# Designing a minibinder for a FAS1 domain-containing protein

The target is a FAS1 domain-containing protein from Leotiomyceta, possibly just one domain of it.

Target sequence: MAQPNQQPLEALADSAPAPQSASSSILSDLLPSQKRINIFAGFTRDVSSVLSRLESTSENTTLLAPLNTVLSSLPRKPWESPADYDKLGANAYSGSEGSERAAENLKRFTEAHVVCERPWEEGKKVKTLGGGEVWWETHGEEGERRIMPGKVEVEGVVGKAGNGEVWMLRGVVDFRQ

Starting binder sequence: QDEEEVEAFFDFFLDDFVDLYIYVRIQLKNGGSIDFFVELFLKMMDKNPDKAEYIKELFEELLEEFEERNQ

Folding the sequences together gives this model.
Amino acid sequence: MAQPNQQPLEALADSAPAPQSASSSILSDLLPSQKRINIFAGFTRDVSSVLSRLESTSENTTLLAPLNTVLSSLPRKPWESPADYDKLGANAYSGSEGSERAAENLKRFTEAHVVCERPWEEGKKVKTLGGGEVWWETHGEEGERRIMPGKVEVEGVVGKAGNGEVWMLRGVVDFRQ
Amino acid sequence: QDEEEVEAFFDFFLDDFVDLYIYVRIQLKNGGSIDFFVELFLKMMDKNPDKAEYIKELFEELLEEFEERNQ
Repeated sequence: MAQPNQQPLEALADSAPAPQSASSSILSDLLPSQKRINIFAGFTRDVSSVLSRLESTSENTTLLAPLNTVLSSLPRKPWESPADYDKLGANAYSGSEGSERAAENLKRFTEAHVVCERPWEEGKKVKTLGGGEVWWETHGEEGERRIMPGKVEVEGVVGKAGNGEVWMLRGVVDFRQ
Repeated sequence: QDEEEVEAFFDFFLDDFVDLYIYVRIQLKNGGSIDFFVELFLKMMDKNPDKAEYIKELFEELLEEFEERNQ
């Protein structure tokens, strides 16, 4: 009677550094585990230009992700624009045309939170995927980061993926820049 | 995981069923699955019995539209 114990250890001799890792190596695999930004993570899956970047092994990204509590406290949803309501009234997002309008607004909101480089040096002005200009600076006595020009505080930095890292925000980036 | 995401979106939409309707239409336009949102609508109806008929009407509207786009 043979017992299939283990493969010989020499099959693992080239093992080296990490036998195998459960950790994600790309941002798109990392985001589902980030419970405090589930809402924004959902937006990134809904915006193909953003999703394709987060899946790319050849591009580095700093993702600026508003916390769930931030998004839930917004006076308007990310797909809502005062200009749309002024022009079209209460039915601005009704029907097929309204859905396309809302989708475009959500796309612009989401892209405004994508910085197309990592590492991102303090003070370096960059254009987000959405075209707006941002930089970050050290703020306060504890050395907290904040995103400029909107002075959006960074709650924390999660740098675990090979193609980028996630910064959790205590506010939103103004996408009309 | 999925349950935590449902709770986060429930809190995000809580008293704004029209916004949920809009967001689900965005998802369906992008080829997404309605299955995630079925759980969310059921949760909203359970937690808002006085509005359950209205929520159900919105959901039925989305189901009809989803069936049309999948043909």

Every structure and binding outcome here is computed, and none has been measured.

## The central faces of the binder's helices

Q: Asp19, in binder helix 2, packs against the target's Lys77 and Trp79 and forms a salt bridge with Lys77, while sitting near the like-charged Glu80. What does D19V do to predicted binding?

A: It greatly impairs predicted binding, and the variant finds no reliable placement. Valine removes the charge clash with Glu80, but the lost salt bridge probably matters more.

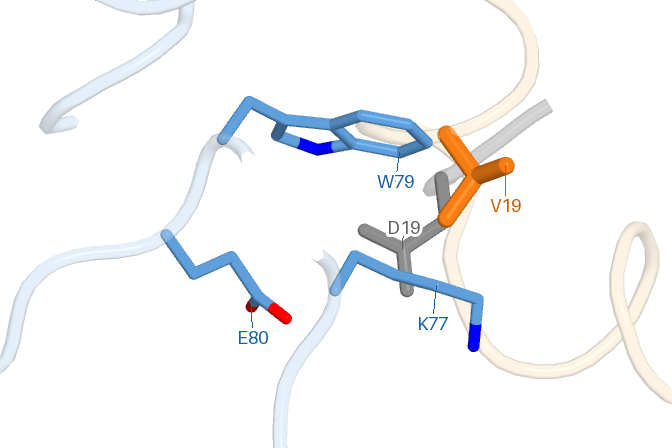
D19V, laid onto the earlier design's pose, beside target Lys77, Trp79 and Glu80, with the old side chain gray, the new one orange and target residues blue. The close-ups each come from a single predicted structure, whose polar contacts are dashed; only those that persist from model to model count as bonds in the text.

Q: Binder Ala8, in helix 1, rests on target Ile39. Binder Arg25, in helix 2, lies against target Gly95 and hydrogen-bonds to its backbone and to Ser99. With A8G and R25K together, is the binder expected to become less sticky?

A: Yes, it is predicted to be less sticky, and its docking is uncertain. Glycine removes a methyl group and can loosen a helix, while lysine offers fewer hydrogen-bonding options than arginine. Either could be responsible.

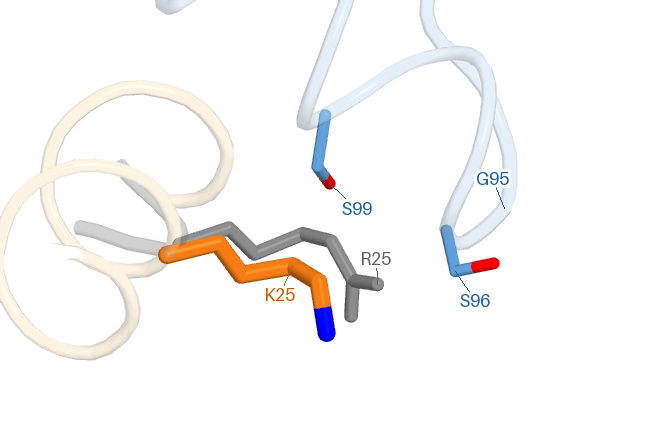
R25K with target Gly95, Ser96 and Ser99.

Q: Binder Phe12, in helix 1, nestles among the target's Ile39, Phe43, Leu71, Lys77 and Trp79, with a backbone hydrogen bond to Lys77. Is F12L predicted to be a poorer binder than the running best?

A: Yes, it is modelled as a far poorer binder, with no trustworthy bound arrangement. Leucine is hydrophobic too, but probably lacks the reach and flat surface to fill this pocket.

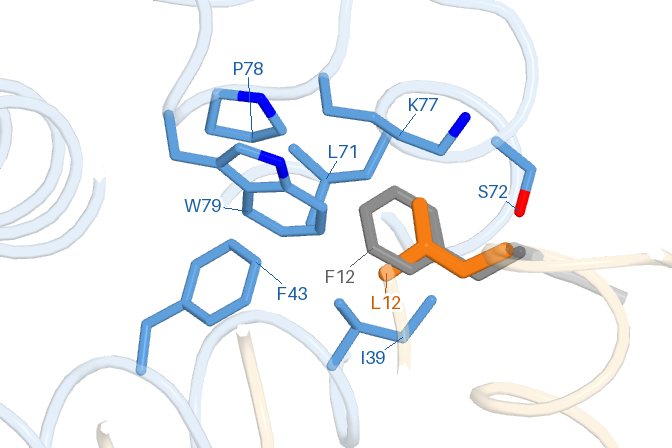
F12L among target residues including Ile39, Phe43, Leu71, Lys77 and Trp79.

Q: A8L enlarges the binder residue touching target Ile39, and D19L replaces the partner of target Lys77 and Trp79. What does the pair do to predicted binding?

A: It severely weakens predicted binding, leaving the complex poorly defined. Leucine may crowd Ile39, and the Lys77 salt bridge is again impossible. This variant cannot separate the two effects.

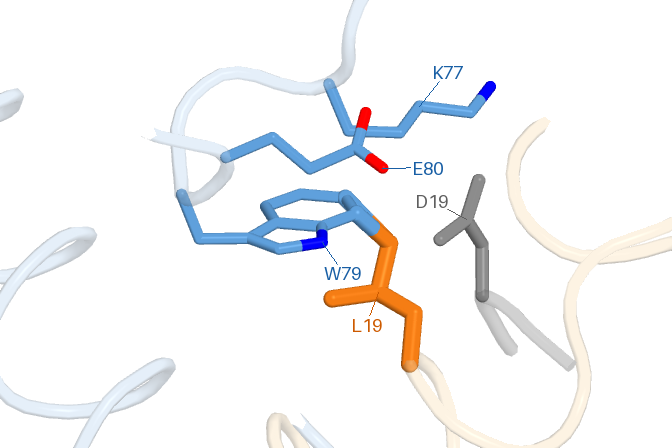
D19L with target Lys77, Trp79 and Glu80.

Q: Binder Tyr23, in helix 2, contacts the target's Phe43, Trp79 and Leu106 and hydrogen-bonds to Asp46. Does Y23M make the binder less sticky in the prediction?

A: Yes, it comes out much less sticky, with no dependable binding mode. Tyrosine likely does two jobs, setting a ring against hydrophobic residues and a hydroxyl against an acid. Flexible methionine has neither group.

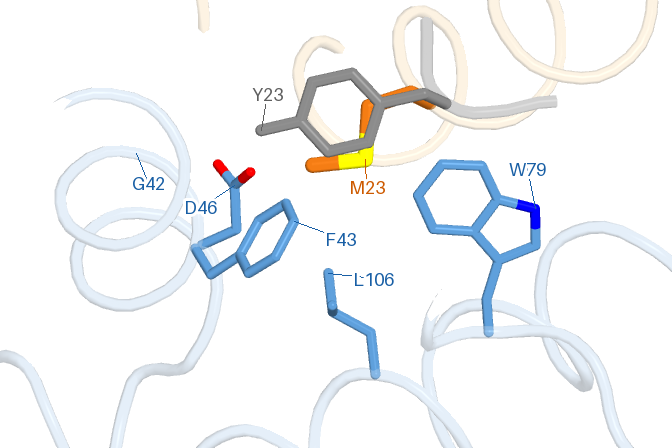
Y23M with target Gly42, Phe43, Asp46, Trp79 and Leu106.

Q: Binder Glu4, early in helix 1, lies against target Lys35 and forms a salt bridge with it. Is E4Y expected to be a poorer binder than the running best?

A: Yes, a much poorer one in the prediction, which cannot settle on a position for it. A bulky, neutral ring is presumably a poor substitute for an acid beside this lysine.

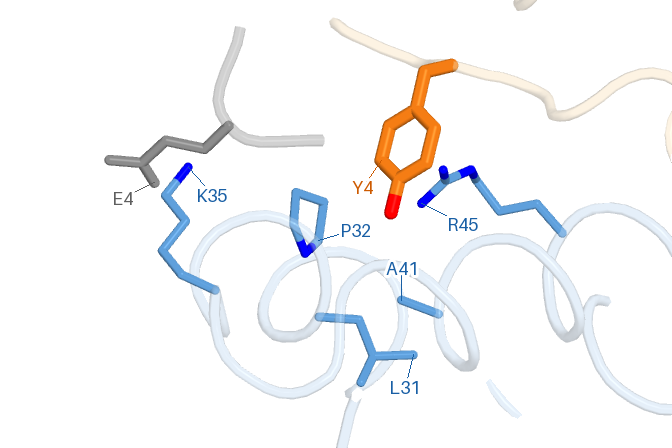
E4Y, laid onto the earlier design's pose, near target residues including Pro32, Lys35 and Arg45.

Q: D19W puts a large aromatic residue where the binder's aspartate meets target Lys77 and Trp79. How does it affect predicted binding?

A: Predicted binding falls sharply, and no convincing complex emerges. Valine, leucine and tryptophan differ widely in size but all lack a negative charge, which suggests that pairing with Lys77 is what counts.

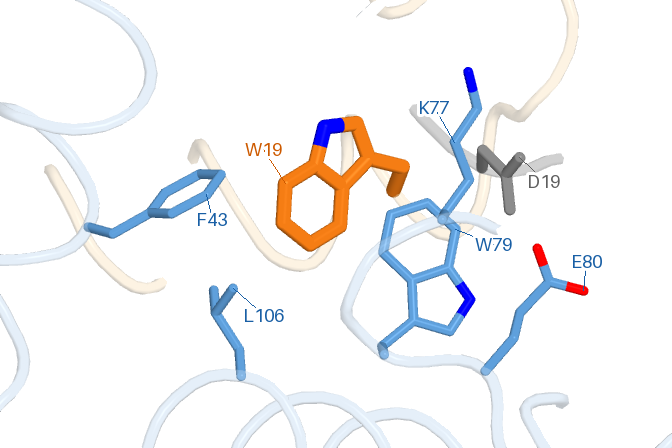
D19W with target Phe43, Lys77, Trp79, Glu80 and Leu106.

## The rim of the interface

Q: Binder Asp11, in helix 1, only grazes target Ser72. With D11E, is the binder expected to become less sticky?

A: No, it is predicted to become stickier, and D11E joins the running best. Glu11 also just brushes Ser72, so the contacts do not explain the gain. Glutamate generally favors helices more than aspartate does, which may steady helix 1.

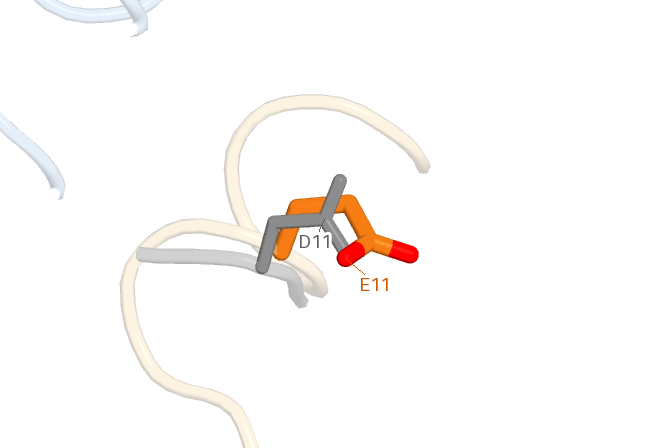
D11E, with no target residue close enough to be drawn.

Q: Binder Gln27, in helix 2, leans on target Asp46 and hydrogen-bonds to it. Is Q27N predicted to be a poorer binder than the running best?

A: No, it is computed to be roughly equivalent, and Gln27 stays. Asparagine gives up the packing but keeps the hydrogen bond, so the amide seems to matter more than the side chain's length.

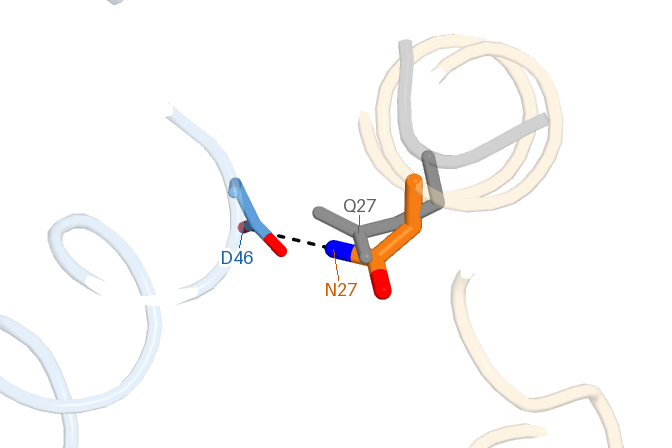
Q27N with target Asp46.

Q: In binder helix 2, Ile26 packs against the target's Trp79, Ala102, Ala103 and Leu106, and Lys29 touches target Glu100. What do I26A and K29R together do to predicted binding?

A: They strongly impair predicted binding. Neither new residue stays in contact with the target, and binder Asn30 loses its hydrogen bond to the backbone of target Asp46. Shrinking isoleucine plausibly removes a hydrophobic anchor, though the arginine may also contribute.

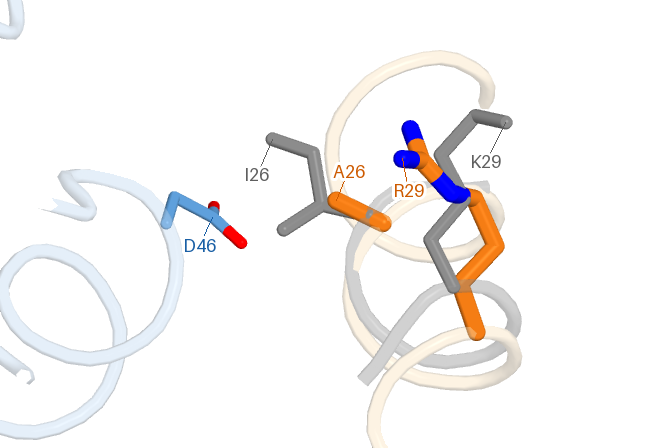
I26A and K29R, with the old binder laid onto the new pose and target Asp46 drawn.

## Along helix 1

Q: Binder Phe13 lies against the target's Lys77 and Trp79. Is the F13L variant expected to be less sticky?

A: Yes, far less sticky in the prediction, and where it would sit is unclear. An aromatic face can cover both a lysine's carbon chain and a tryptophan ring, which the smaller, branched leucine probably does less well.

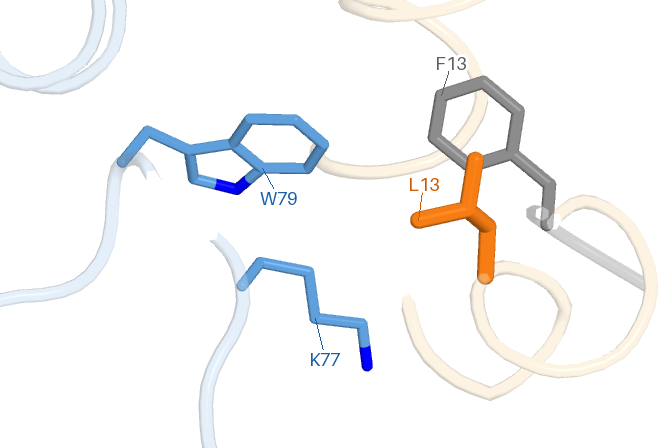
F13L with target Lys77 and Trp79.

Q: Binder Glu5 touches target Asn38 and forms a salt bridge with Arg45, while binder Phe9 packs on target Ile39. With E5V and F9L, is the variant predicted to be a poorer binder than the running best?

A: Yes, it is modelled as far poorer and has no credible docked structure. One mutation removes a charge pair and the other trims a hydrophobic contact, so either or both may account for the loss.

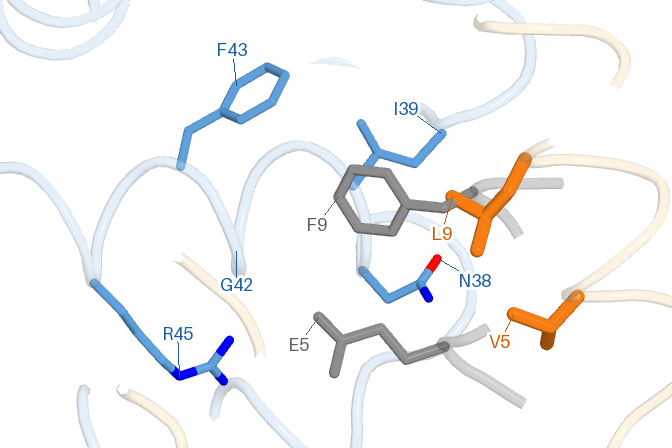
E5V and F9L with target Asn38, Ile39, Gly42, Phe43 and Arg45.

Q: In the running best, binder Glu4 touches target Lys35 without the salt bridge seen earlier, and Val18, in binder helix 2, has no lasting target contact. What do E4D and V18K do to predicted binding?

A: They enhance predicted binding, and both enter the running best. Asp4 packs against Lys35 and forms the salt bridge, while Lys18 just skims target Ala90. A benefit from that charge pair would fit the E4Y result, but neither mutation is tested alone.

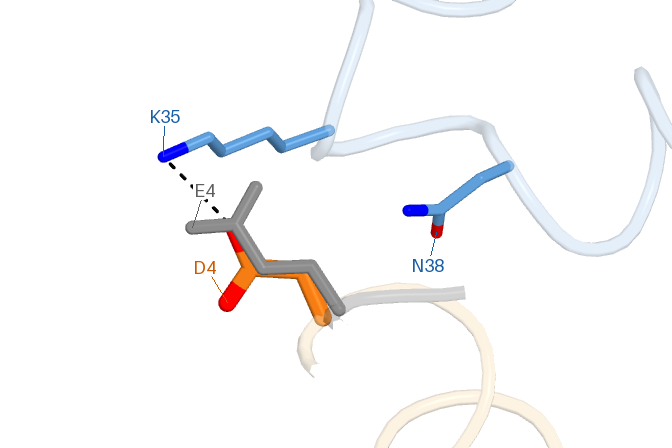
E4D with target Lys35 and Asn38.

## The hydrophobic pocket and the helix ends

Q: Binder Phe12 fills the pocket lined by the target's Ile39, Phe43, Leu71, Lys77 and Trp79. Does F12Y make the binder less sticky in the prediction?

A: No, it comes out about equally sticky, so Phe12 is kept. Tyrosine makes the same contacts, except that it trades Trp79 for Ser72. The pocket appears to need the ring and to tolerate the added hydroxyl.

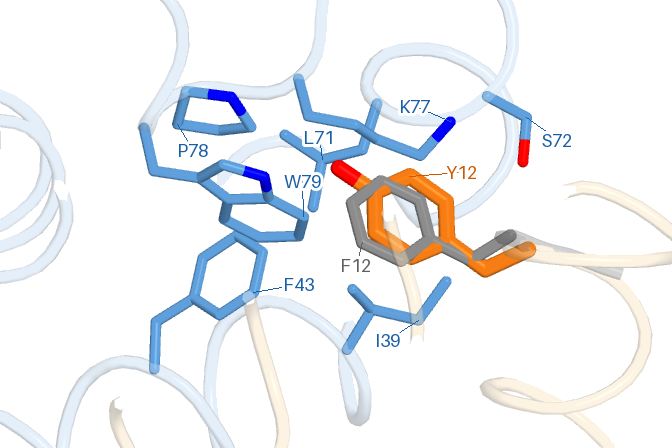
F12Y among target residues including Ile39, Phe43, Leu71, Ser72 and Lys77.

Q: F12V alters that same pocket residue. It comes with K29Q, where the binder's lysine now touches target Ser99 and forms a salt bridge with Glu100. Is this variant expected to be a poorer binder than the running best?

A: Yes, it is predicted to be a much poorer binder. Val12 reaches only the target's Ile39 and Ser72, and Gln29 hardly meets Ser96, Ser99 and Glu100. Other contacts shift too. The binder's Asp4 leaves target Lys35, and its Phe13 packing and Asp19 hydrogen bond with target Trp79 disappear. Binder Glu5, Phe9 and Arg25 gain contacts with target Gly42, Trp79 and Gly95, respectively. Given F12L, the underfilled pocket is the likelier cause, although K29Q may contribute.

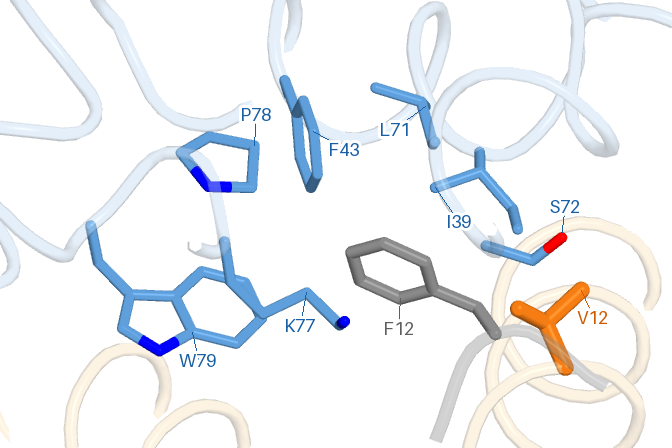
F12V among target residues including Ile39, Phe43, Leu71, Ser72 and Trp79.

Q: K29V replaces the binder lysine that contacts target Ser99 and pairs with Glu100. What does it do to predicted binding?

A: It enhances predicted binding and becomes part of the running best. Val29 gives up the salt bridge but packs against the target's Ser99, Glu100 and Ala103. Binder Phe12 regains its backbone hydrogen bond to target Lys77, and binder Ile26 packs on target Trp79, which loses its hydrogen bond with binder Asp19. A compact nonpolar side chain may sit more snugly on this target helix than a long, flexible one.

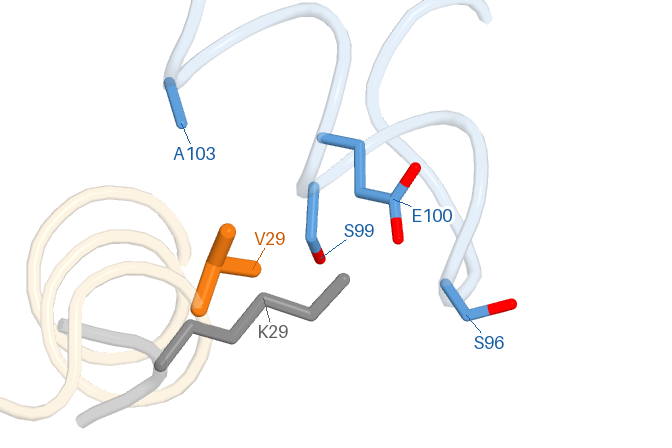
K29V with target Ser96, Ser99, Glu100 and Ala103.

Q: Gln1, in the binder's N-terminal loop, makes no sustained contact with the target. With Q1H, is the binder expected to become less sticky?

A: No, its predicted stickiness is about the same, and Gln1 stays. Histidine does not engage the target either, which probably explains why little changes.

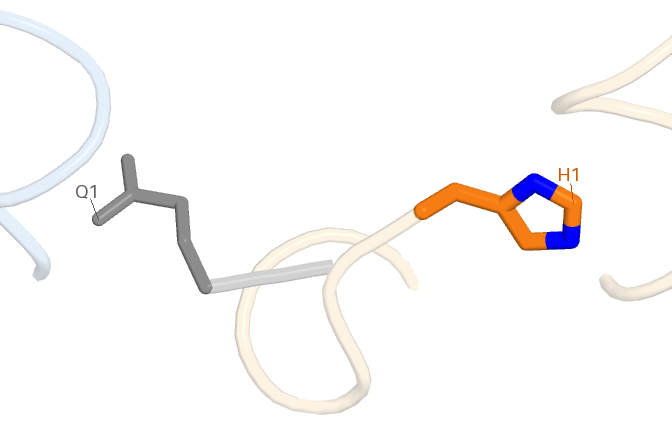
Q1H, with the old binder laid onto the new pose and no target residue near enough to be drawn.

## The whole interface

The best design overall carries E4D, D11E, V18K and K29V. It is predicted to bind far better than the starting design, and its interface is modelled with confidence.

Final binder sequence: QDEDEVEAFFEFFLDDFKDLYIYVRIQLVNGGSIDFFVELFLKMMDKNPDKAEYIKELFEELLEEFEERNQ

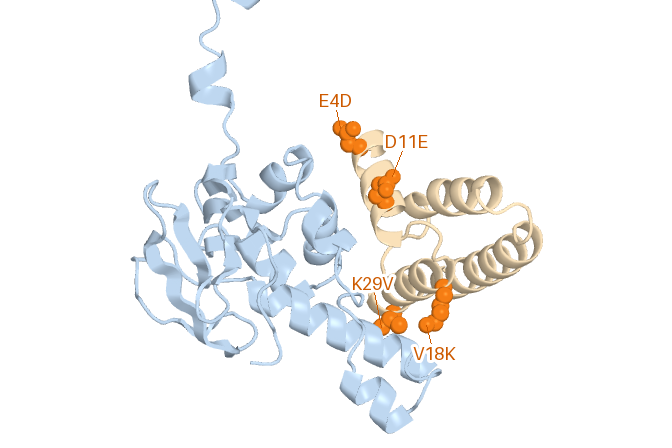
The final complex, with the target pale blue, the binder pale orange and side chains that differ from the start as orange spheres.

The predictions favor an aromatic core on the binder: phenylalanine or tyrosine at 12 in the pocket by target Ile39, Phe43 and Leu71, Phe13 against target Lys77 and Trp79, and Tyr23 reaching target Phe43, Trp79, Leu106 and Asp46. Binder Ala8, Phe9 and Ile26 extend this hydrophobic surface and look worth keeping, though they are changed only in paired mutations.

Around that core, the predictions favor binder acids facing the target's positive charges: Asp19 for Lys77, Asp4 for Lys35 and, less certainly, Glu5 for Arg45. An amide at binder position 27 suits target Asp46, and valine at 29 is preferred to lysine despite the lost salt bridge. Glutamate is favored at 11, for reasons the contacts leave open.

The changes to avoid, by these predictions, are replacing the core aromatic rings with aliphatic side chains and putting hydrophobic residues in place of the acids that face the target's lysines.